The target was a DUF977 family protein from Kosakonia, with this sequence: MPRPNTPEERAACINVIIEETRYRGRLTTADVVKMFKLHRSTAEKYIREAVRKGGLIRHGRCGIFRDVRATIDFDYQRFTSKAPDIATNPGVFKIMTNQQLIAAAEHAARYVPLATAQLITALAQAVQQVERLKGGKRE

The starting design was a minibinder of 67 residues: SEKEELRKEFLEELEEVEKLAEKILKELEKESENKEQAKELKNIIKAFMRNIRSEKAWIESYMRRHQ

Folding the sequences together gives this model.
């Protein structure tokens, strides 16, 4: 086993952790273990110091992040790519995007009363606005 | 900040979409003539509601943690 890091070596590792997190936007404990060949508990100690010293953001079990925007971008991408499985609904509506679900609703609405069909049209318009706001949110 | 305002707008729009979907579900519960079409459409709208509620829950949780 390699010897423990000196205080100078520890500080250098922590500085690299800070800079790499700022550059990538996100870093995990596993990343730090791999980068420096550290025991996991040592890597966790370095990460705690890097967060405090570098003003980074700890976000649940998802790692450390450059800033609040990076956590939002990560959560949003992960959330939208893992849309909930709706297998409890019969038929073909397992994992569908909001746009696909609305298109299916418009198709199914051909035999419902006009007032209900108009609500589905209004919903389709509102979904378009939601999708536009998702795009602007990443900036 | 501008990003906080965008998140508020997104949450407000998700709430409006949710209200519309709930109204549609209530109207479909009244349907007695076309029960099979109503059932299919209810299932579609319920799936949509689950997606919207999941998105809403993520944004609301985020805003609480980062105020």
């Amino acid at each position: 086993m390699p010897r423990p890091n000196t205080p100078e070596e520890r500080a250098a590792c922590i500085n690299v952790i800070i800079e790499e997190t700022r550059y990538r936007g996100r870093l995990t404990t596993a990343d730090v273990v791999k980068m420096f060949k550290l025991h996991r508990s040592t890597a966790e100690k370095y990460i705690r110091e890097a967060v405090r010293k570098g003003g980074l953001i700890r976000h649940g079990r998802c790692g450390i992040f450059r800033d609040v925007r990076a956590t939002i971008d990560f959560d949003y991408q992960r959330f939208t790519s893992k849309a909930p499985d709706i297998a409890t609904n019969p038929g073909v509506f397992k994992i569908m995007t909001n746009q696909q679900l609305i298109a299916a609703a418009e198709h199914a609405a051909r035999y419902v009363p006009l007032a209900t069909a108009q609500l589905i049209t209004a919903l389709a318009q509102a979904v378009q606005q939601v999708e536009r706001l998702k795009g602007g949110k990443r900036e | 900040s501008e990003k906080e305002e965008l998140r508020k707008e997104f949450l407000e729009e998700l709430e409006e979409v949710e209200k519309l979907a709930e109204k549609i579900l209530k109207e479909l519960e009244k349907e007695s003539e076309n029960k099979e079409q109503a059932k299919e459409l209810k299932n579609i709208i319920k799936a949509f509601m689950r997606n919207i509620r999941s998105e809403k829950a993520w944004i609301e949780s985020y805003m609480r943690r980062h105020q």

The binder laid two helices across a largely helical, nonpolar site. From its first helix, Val17, Leu20 and Ile24 met the target surface around Leu119, Ile120 and Leu123, while Phe10 and Leu14 reached target Val130. From its second, Leu41, Ile44 and Phe48 covered target Leu101, Ala105 and their neighbors. Binder Asn51 formed hydrogen bonds with target Asn98 and the Met96 backbone, and binder Glu55 paired with target Lys134. All structures and effects on binding were computed, and none was tested by experiment.

Trial 1 introduced p.Phe10Glu/p.Ser32Gly/p.Glu55Asp; predicted target binding was enhanced. The pose shifted, and the shorter Asp55 kept the salt bridge to target Lys134 while adding a hydrogen bond to Asn98. Glu10 gave up the phenyl ring's contacts with target Val130 and Leu133 but stayed against Lys134, where a negative charge plausibly suited it. Loop position 32 had no lasting contact before or after. The three swaps shared the credit, and this variant became the working design.

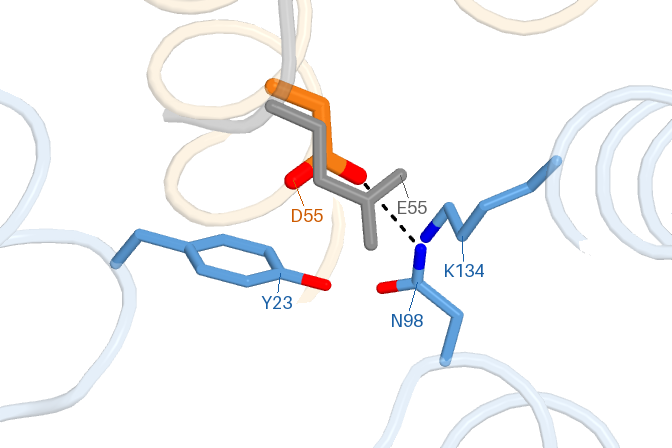
The p.Glu55Asp swap is shown with the old binder laid onto the new pose, the old side chain gray, the new one orange, and target Tyr23, Asn98 and Lys134 blue. In every panel, a dashed line is a polar contact in that particular model; the text goes by what most predictions agree on, which may be fewer bonds.

In trial 2, the modeled grip of the p.Leu14Tyr/p.Val17Pro/p.Leu41Gln/p.Ile44Met variant neither tightened nor loosened appreciably. Tyr14 still met target Val130, but Pro17 kept only Ala126. Leu41 had rested against target Ala105, Ala108, Val112 and Ile120, a patch that Gln41 merely skirted. In a shifted pose, Met44 left target Leu101 and reached Ala108 and Ile120, so its flexible chain may have compensated. The swaps were not kept.

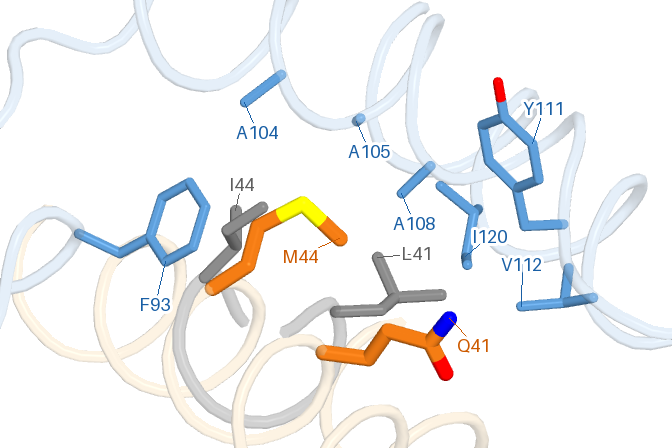
The p.Leu41Gln/p.Ile44Met swaps appear near target Ala105, Ala108, Val112 and Ile120, with the old binder laid onto the new pose.

In trial 3, the computed effect of p.Arg7Ile/p.Lys23Glu/p.Ile24Leu/p.Ile44Tyr on binding, judged against the working design, was a large reduction. No reliable pose emerged, leaving only the old contacts as clues. Ile24 had fitted against target Leu119, Ile120 and Leu123, and Ile44 against Leu101, Ala104 and Ala105. Altered branching at the first position or a bulky ring at the second may have spoiled the fit.

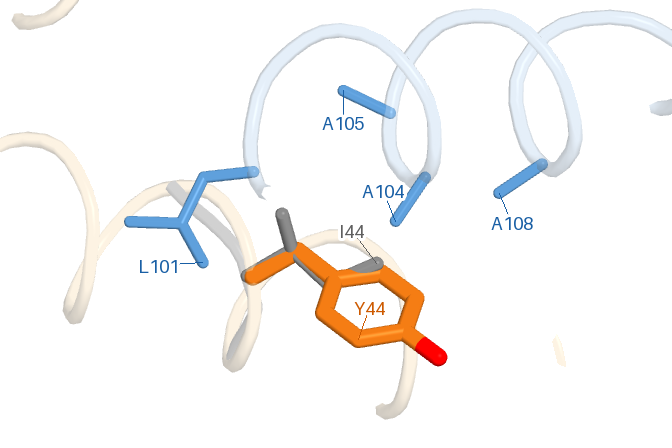
The p.Ile44Tyr swap is overlaid on the earlier pose beside target Leu101, Ala104, Ala105 and Ala108.

With p.Glu10Asp/p.Ile24Asn/p.Leu41Phe in place in trial 4, the target was predicted to be engaged far worse than by the working design. The binder could not be placed with confidence. Asn24 put an amide where isoleucine had met aliphatic target side chains, and Phe41 may have been too large for the surface at target Ala105 and Ala108.

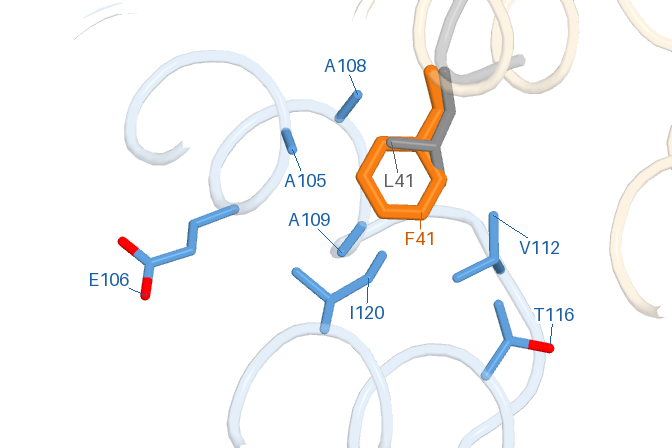
The p.Leu41Phe swap is overlaid on the earlier pose among target Ala105, Ala108, Val112 and Ile120.

Trial 5 introduced p.Glu10Gln/p.Glu31His/p.Leu41Ile; predicted binding was diminished, and the pose was uncertain. Gln10 removed the charge beside target Lys134, and His31 replaced a glutamate that had touched target Pro113. Ile41 preserved leucine's size and nonpolar character but branched nearer the backbone, which might have changed its reach toward target Ile120.

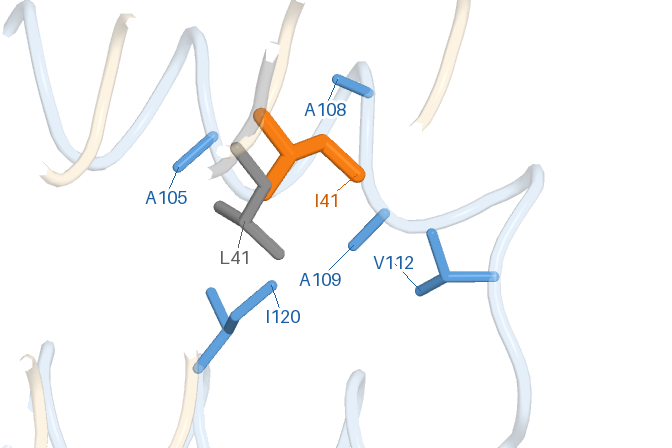
The p.Leu41Ile swap appears with target Ala105, Ala108, Ala109, Val112 and Ile120.

In trial 6, the expected effect of p.Glu31Ile/p.Ile44Tyr/p.Arg65Ile on binding was a reduction. No dependable arrangement was found. Arg65 had made no steady contact, so suspicion fell on position 31, beside target Pro113, and on Tyr44. The recurrence of that tyrosine suggested limited room over target Ala104 and Ala105, without isolating the cause.

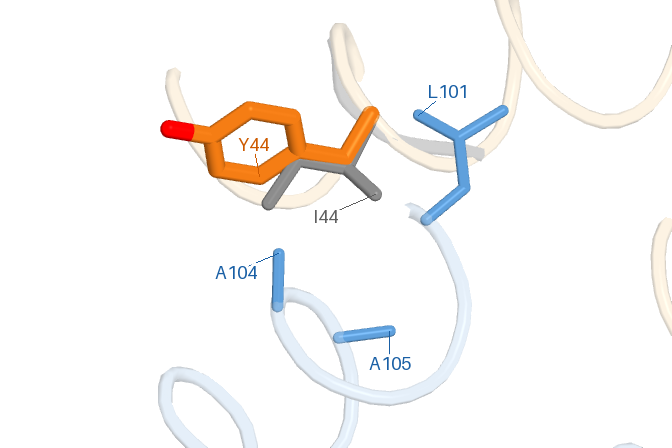
The p.Ile44Tyr swap is set onto the earlier pose against target Leu101, Ala104 and Ala105.

In trial 7, the modeled grip of the p.Arg7Glu/p.Glu9Tyr/p.Glu13Ile variant loosened. Arg7 had grazed target Lys134, Glu9 had lain against Leu133, and Glu13 against Gln129 and Leu133. More nonpolar surface near a leucine and an acid near a lysine looked chemically reasonable. With no trustworthy new pose, the contacts did not explain the loss.

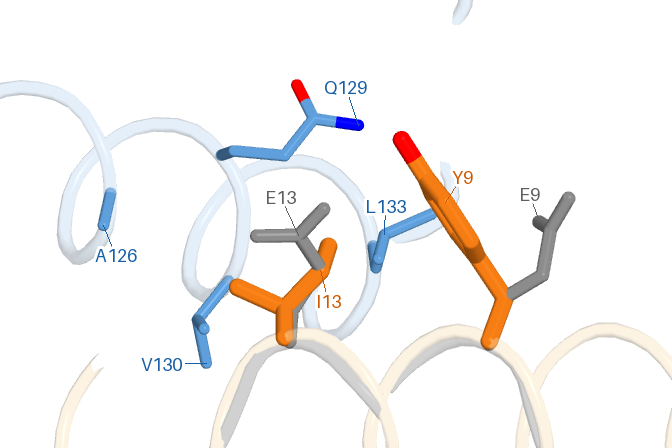
The p.Glu9Tyr/p.Glu13Ile swaps are overlaid on the earlier pose near target Ala126, Gln129, Val130 and Leu133.

With p.Leu20Phe/p.Glu27Gln/p.Glu31Asp/p.Leu41Phe in place in trial 8, predicted engagement was far worse than for the working design, and the pose was unresolved. Rings replaced leucines on both binder helices, one facing target Ala122 and Leu123, the other the patch around Ala108. Crowding by Phe41 was again a plausible cause, though it never appeared alone.

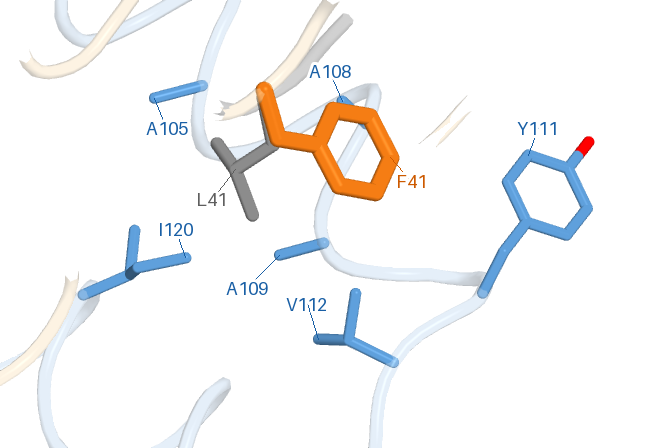
The p.Leu41Phe swap is set onto the earlier pose near target Ala105, Ala108, Tyr111, Val112 and Ile120.

Trial 9 introduced p.Leu6Val/p.Leu20Tyr/p.Lys35Tyr; predicted binding was roughly preserved. Tyr20 retained leucine's contacts with target Ala122 and Leu123, so a ring could be accommodated there. Tyr35 newly reached target Val112, while Val6 drew back from Leu133 and binder Asp55 lost its hydrogen bond to target Asn98. Gains and losses may have canceled, and the working design stood.

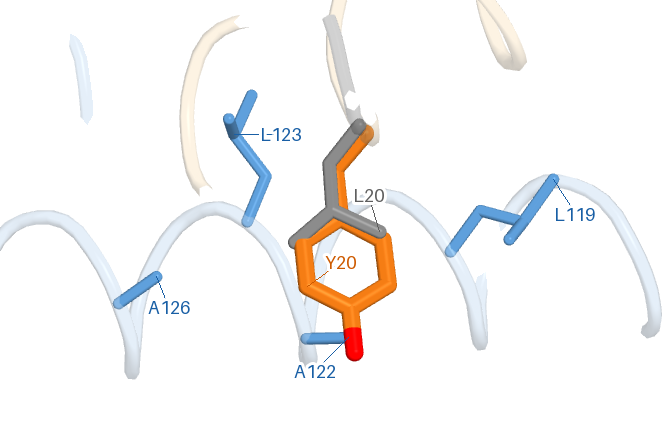
The p.Leu20Tyr swap appears with target Leu119, Ala122, Leu123 and Ala126, the old binder laid onto the new pose.

In trial 10, the computed effect of p.Glu13Ala/p.Glu27His/p.Gln37Phe/p.Asn51Arg on binding was an improvement. Arg51 kept the hydrogen bonds to target Asn98 and the Met96 backbone, added one to the Phe93 backbone, and lay against Leu101. Its long chain, ending in several hydrogen-bond donors, seemed well suited to exposed backbone carbonyls. Ala13 exchanged target Gln129 and Leu133 for Val130, His27 settled against Leu119, and Phe37 gave target Tyr111 an aromatic partner. Any of these could have helped, and all four entered the working design.

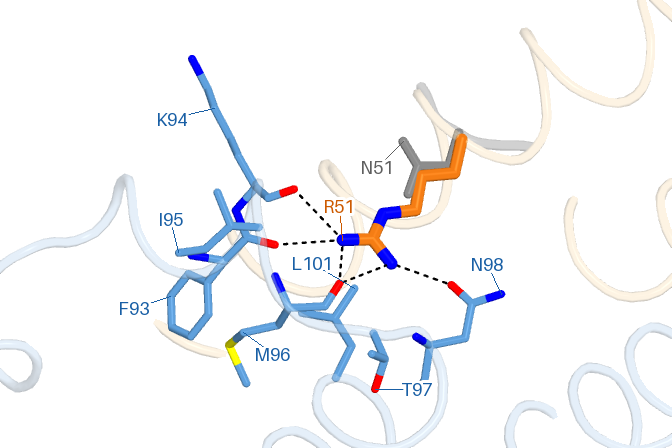
The p.Asn51Arg swap appears with target Phe93, Met96, Asn98 and Leu101, the old binder laid onto the new pose.

In trial 11, the modeled grip of the p.Glu33Asp/p.Leu41Ser/p.Ala47Ser variant loosened greatly, and no convincing pose remained. Glu33 had lacked a steady partner, whereas Ala47 had touched target Phe93. Small, polar Ser41 probably left the patch around target Ala105 and Ile120 uncovered, and unlike Gln41 earlier, it had no Met44 beside it to fill in.

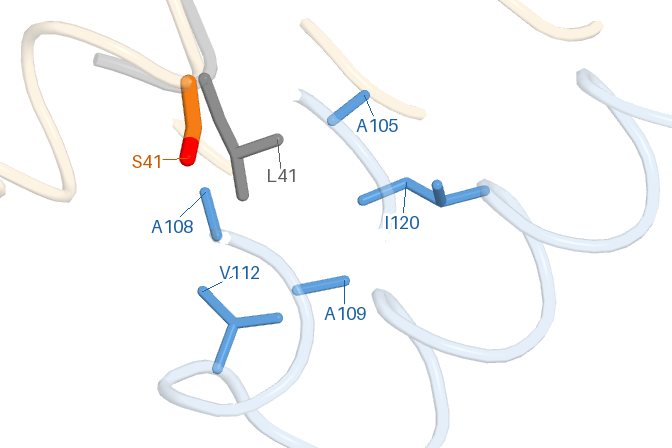
The p.Leu41Ser swap is overlaid on the earlier pose among target Ala105, Ala108, Val112 and Ile120.

With p.Glu9Met/p.Glu10Ile/p.Leu14Ile in place in trial 12, the target was predicted to be engaged far worse. The new side chains kept their predecessors' partners, target Leu133, Lys134 and Val130, and Ile10 also reached Leu133. However, the pose shifted and binder Phe48 parted from target Leu123. Losing negative charge near Lys134 may have mattered, but the contacts hardly accounted for so large a decline.

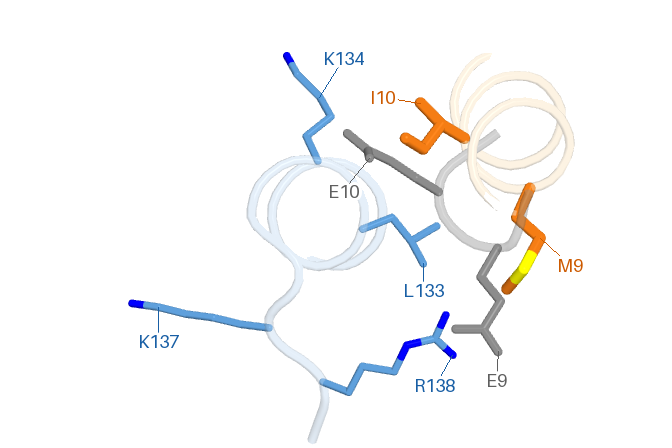
The p.Glu9Met/p.Glu10Ile swaps appear beside target Leu133, Lys134, Lys137 and Arg138.

Trial 13 introduced p.Leu14Ile/p.Ile24Gln/p.Asn34Val; predicted binding was greatly diminished, with no secure placement of the binder. Gln24 offered a polar group to the nonpolar target residues Leu119, Ile120 and Leu123. Asn34 had formed a hydrogen bond to the backbone of target Tyr111, which a valine side chain could not do. Ile14, shared with the preceding trial, was also suspect.

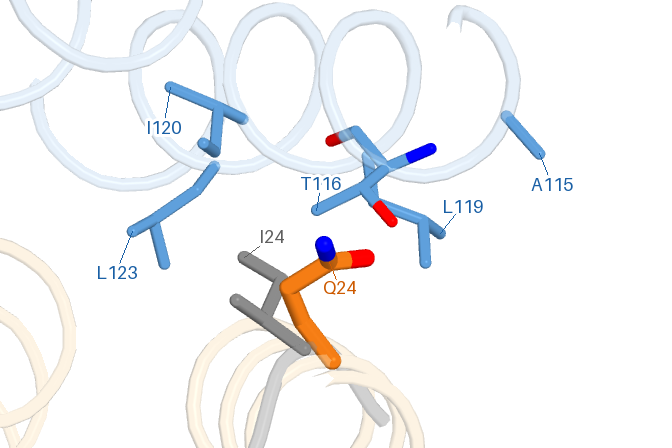
The p.Ile24Gln swap is set onto the earlier pose near target Thr116, Leu119, Ile120 and Leu123.

In trial 14, the modeled grip of the p.Ala38Tyr/p.Phe48Ile/p.Ile59Leu variant tightened. Tyr38 reached target Val112, where alanine had made no steady contact. Ile48 kept target Leu101 and Ile102 but gave up the ring's contacts with Asn98, Leu123 and Val127, and position 59 stayed clear of the target. A smaller residue at 48 may have let the helices settle more comfortably, since binder Glu10 and His27 gained contacts with target Leu133 and Thr116, respectively. All three swaps were carried forward.

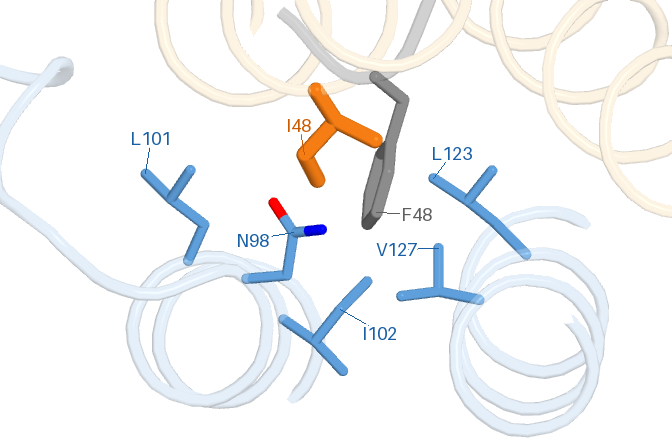
The p.Phe48Ile swap appears among target Asn98, Leu101, Ile102, Leu123 and Val127.

In trial 15, the expected effect of p.Glu9Leu/p.Glu12Ala/p.Val17Ser/p.Asn43Gly on binding was about neutral. Leu9 still met target Leu133, and position 12 remained off the interface. Ser17 only brushed target Leu123, Ala126 and Val127, where valine had packed, and Gly43 let go of Phe93. Those lost contacts appeared dispensable in this combination, and the working design was unchanged.

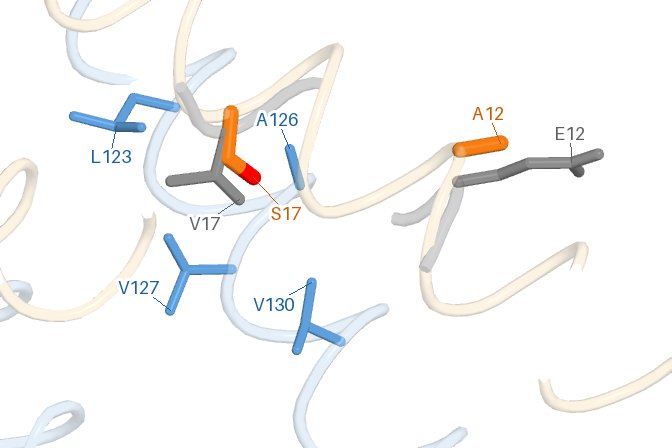
The p.Glu12Ala/p.Val17Ser swaps appear with target Leu123, Ala126, Val127 and Val130.

With p.Leu20Lys/p.Lys23Ala/p.Glu40Lys/p.Arg50Asn in place in trial 16, predicted engagement was worse than for the working design. Lys20 kept target Ala122 and Leu123 and added Ala126, but brought a charge to that nonpolar surface. Ala23 no longer reached target Leu119. Lys40 lay against target Tyr76 and Thr80 without the backbone hydrogen bond that Glu40 had made to Tyr76. Each change could have carried a cost, while position 50 had no steady contact either way.

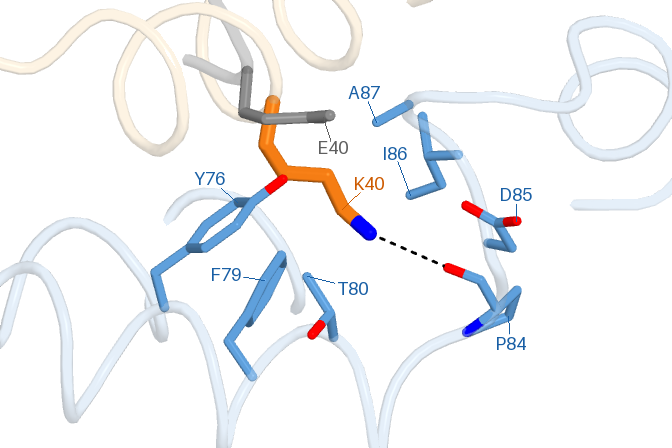
The p.Glu40Lys swap appears near target Tyr76, Phe79, Thr80 and Ala87.

Trial 17 introduced p.Glu36Ala/p.Glu40Gly/p.Ala47Glu; predicted binding was enhanced. Ala47 had touched only target Phe93, whereas Glu47 extended to Lys94 and Leu101 as well. Its charge may have suited the lysine, although no salt bridge was seen. Gly40 abandoned target Tyr76 and lightly touched Ala87 and Phe93, perhaps leaving that loop more room. Position 36 stayed out of contact. The three swaps joined the working design.

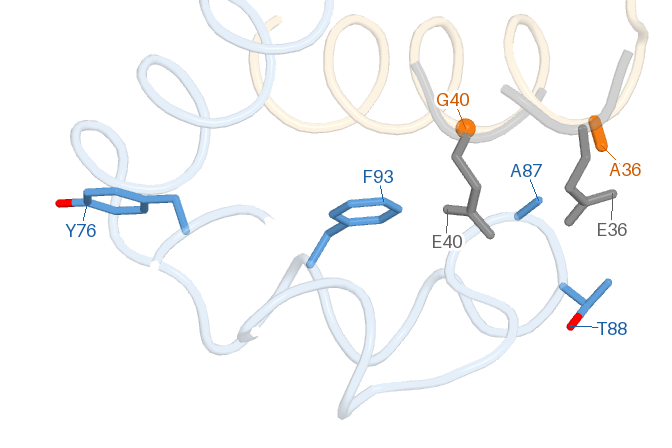
The p.Glu36Ala/p.Glu40Gly swaps appear with target Tyr76, Ala87, Thr88 and Phe93.

In trial 18, the modeled grip of the p.Val17Ala/p.Leu20Glu/p.Phe37Glu/p.Leu59Ile variant loosened. Glu37 lost the ring's packing against target Tyr111 and Val112 and only grazed Thr80. Glu20 placed a charge against target Ala122 and Leu123, and Ala17 retained only Ala126. Binder Ala21 and Ile48 gained contact with target Leu123, apparently too little to compensate. Since serine had been tolerated at 17 and position 59 made no contact, the two glutamates were the likelier causes.

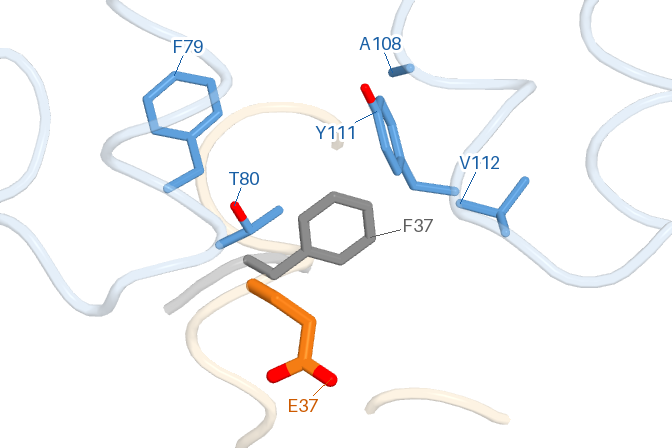
The p.Phe37Glu swap appears near target Phe79, Thr80, Ala108, Tyr111 and Val112.

The best design was that of trial 17, which carried the swaps of trials 1, 10, 14 and 17 and was predicted to bind far better than the start, with a confidently modeled interface: SEKEELRKEELEALEEVEKLAEKILKHLEKEGENKAFYKGLKNIIKEIMRRIRSDKAWLESYMRRHQ

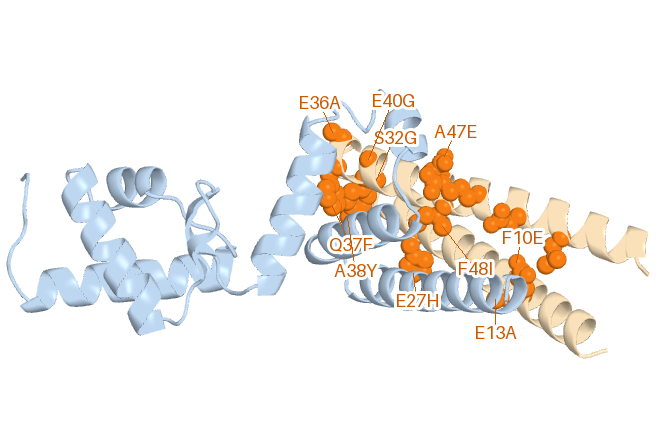
The whole final complex is shown with the target pale blue, the binder pale orange, and the side chains that differ from the start as orange spheres.

The predictions favored an aliphatic center, although swaps always came in groups and each preference remained an inference. Binder Ile24 suited target Leu119, Ile120 and Leu123, while binder Leu41, Ile44 and Ile48 suited the target face from Leu101 to Ala108. Around them, the favored binder residues were an uncharged side chain at 20, over target Ala122 and Leu123, and a ring at 37, against Tyr111 and Val112. At the polar edges, the models preferred Arg51 for the target backbone at Phe93, Lys94 and Met96, Glu47 beside Lys94, and Asp55 paired with Lys134. Binder position 17 was comparatively forgiving. The predictions argued against replacing Ile24, against rings at 41 or 44, against isoleucine at 14 or either charge at 20, and against a polar residue at 41 unless a neighbor covered the surface it left bare.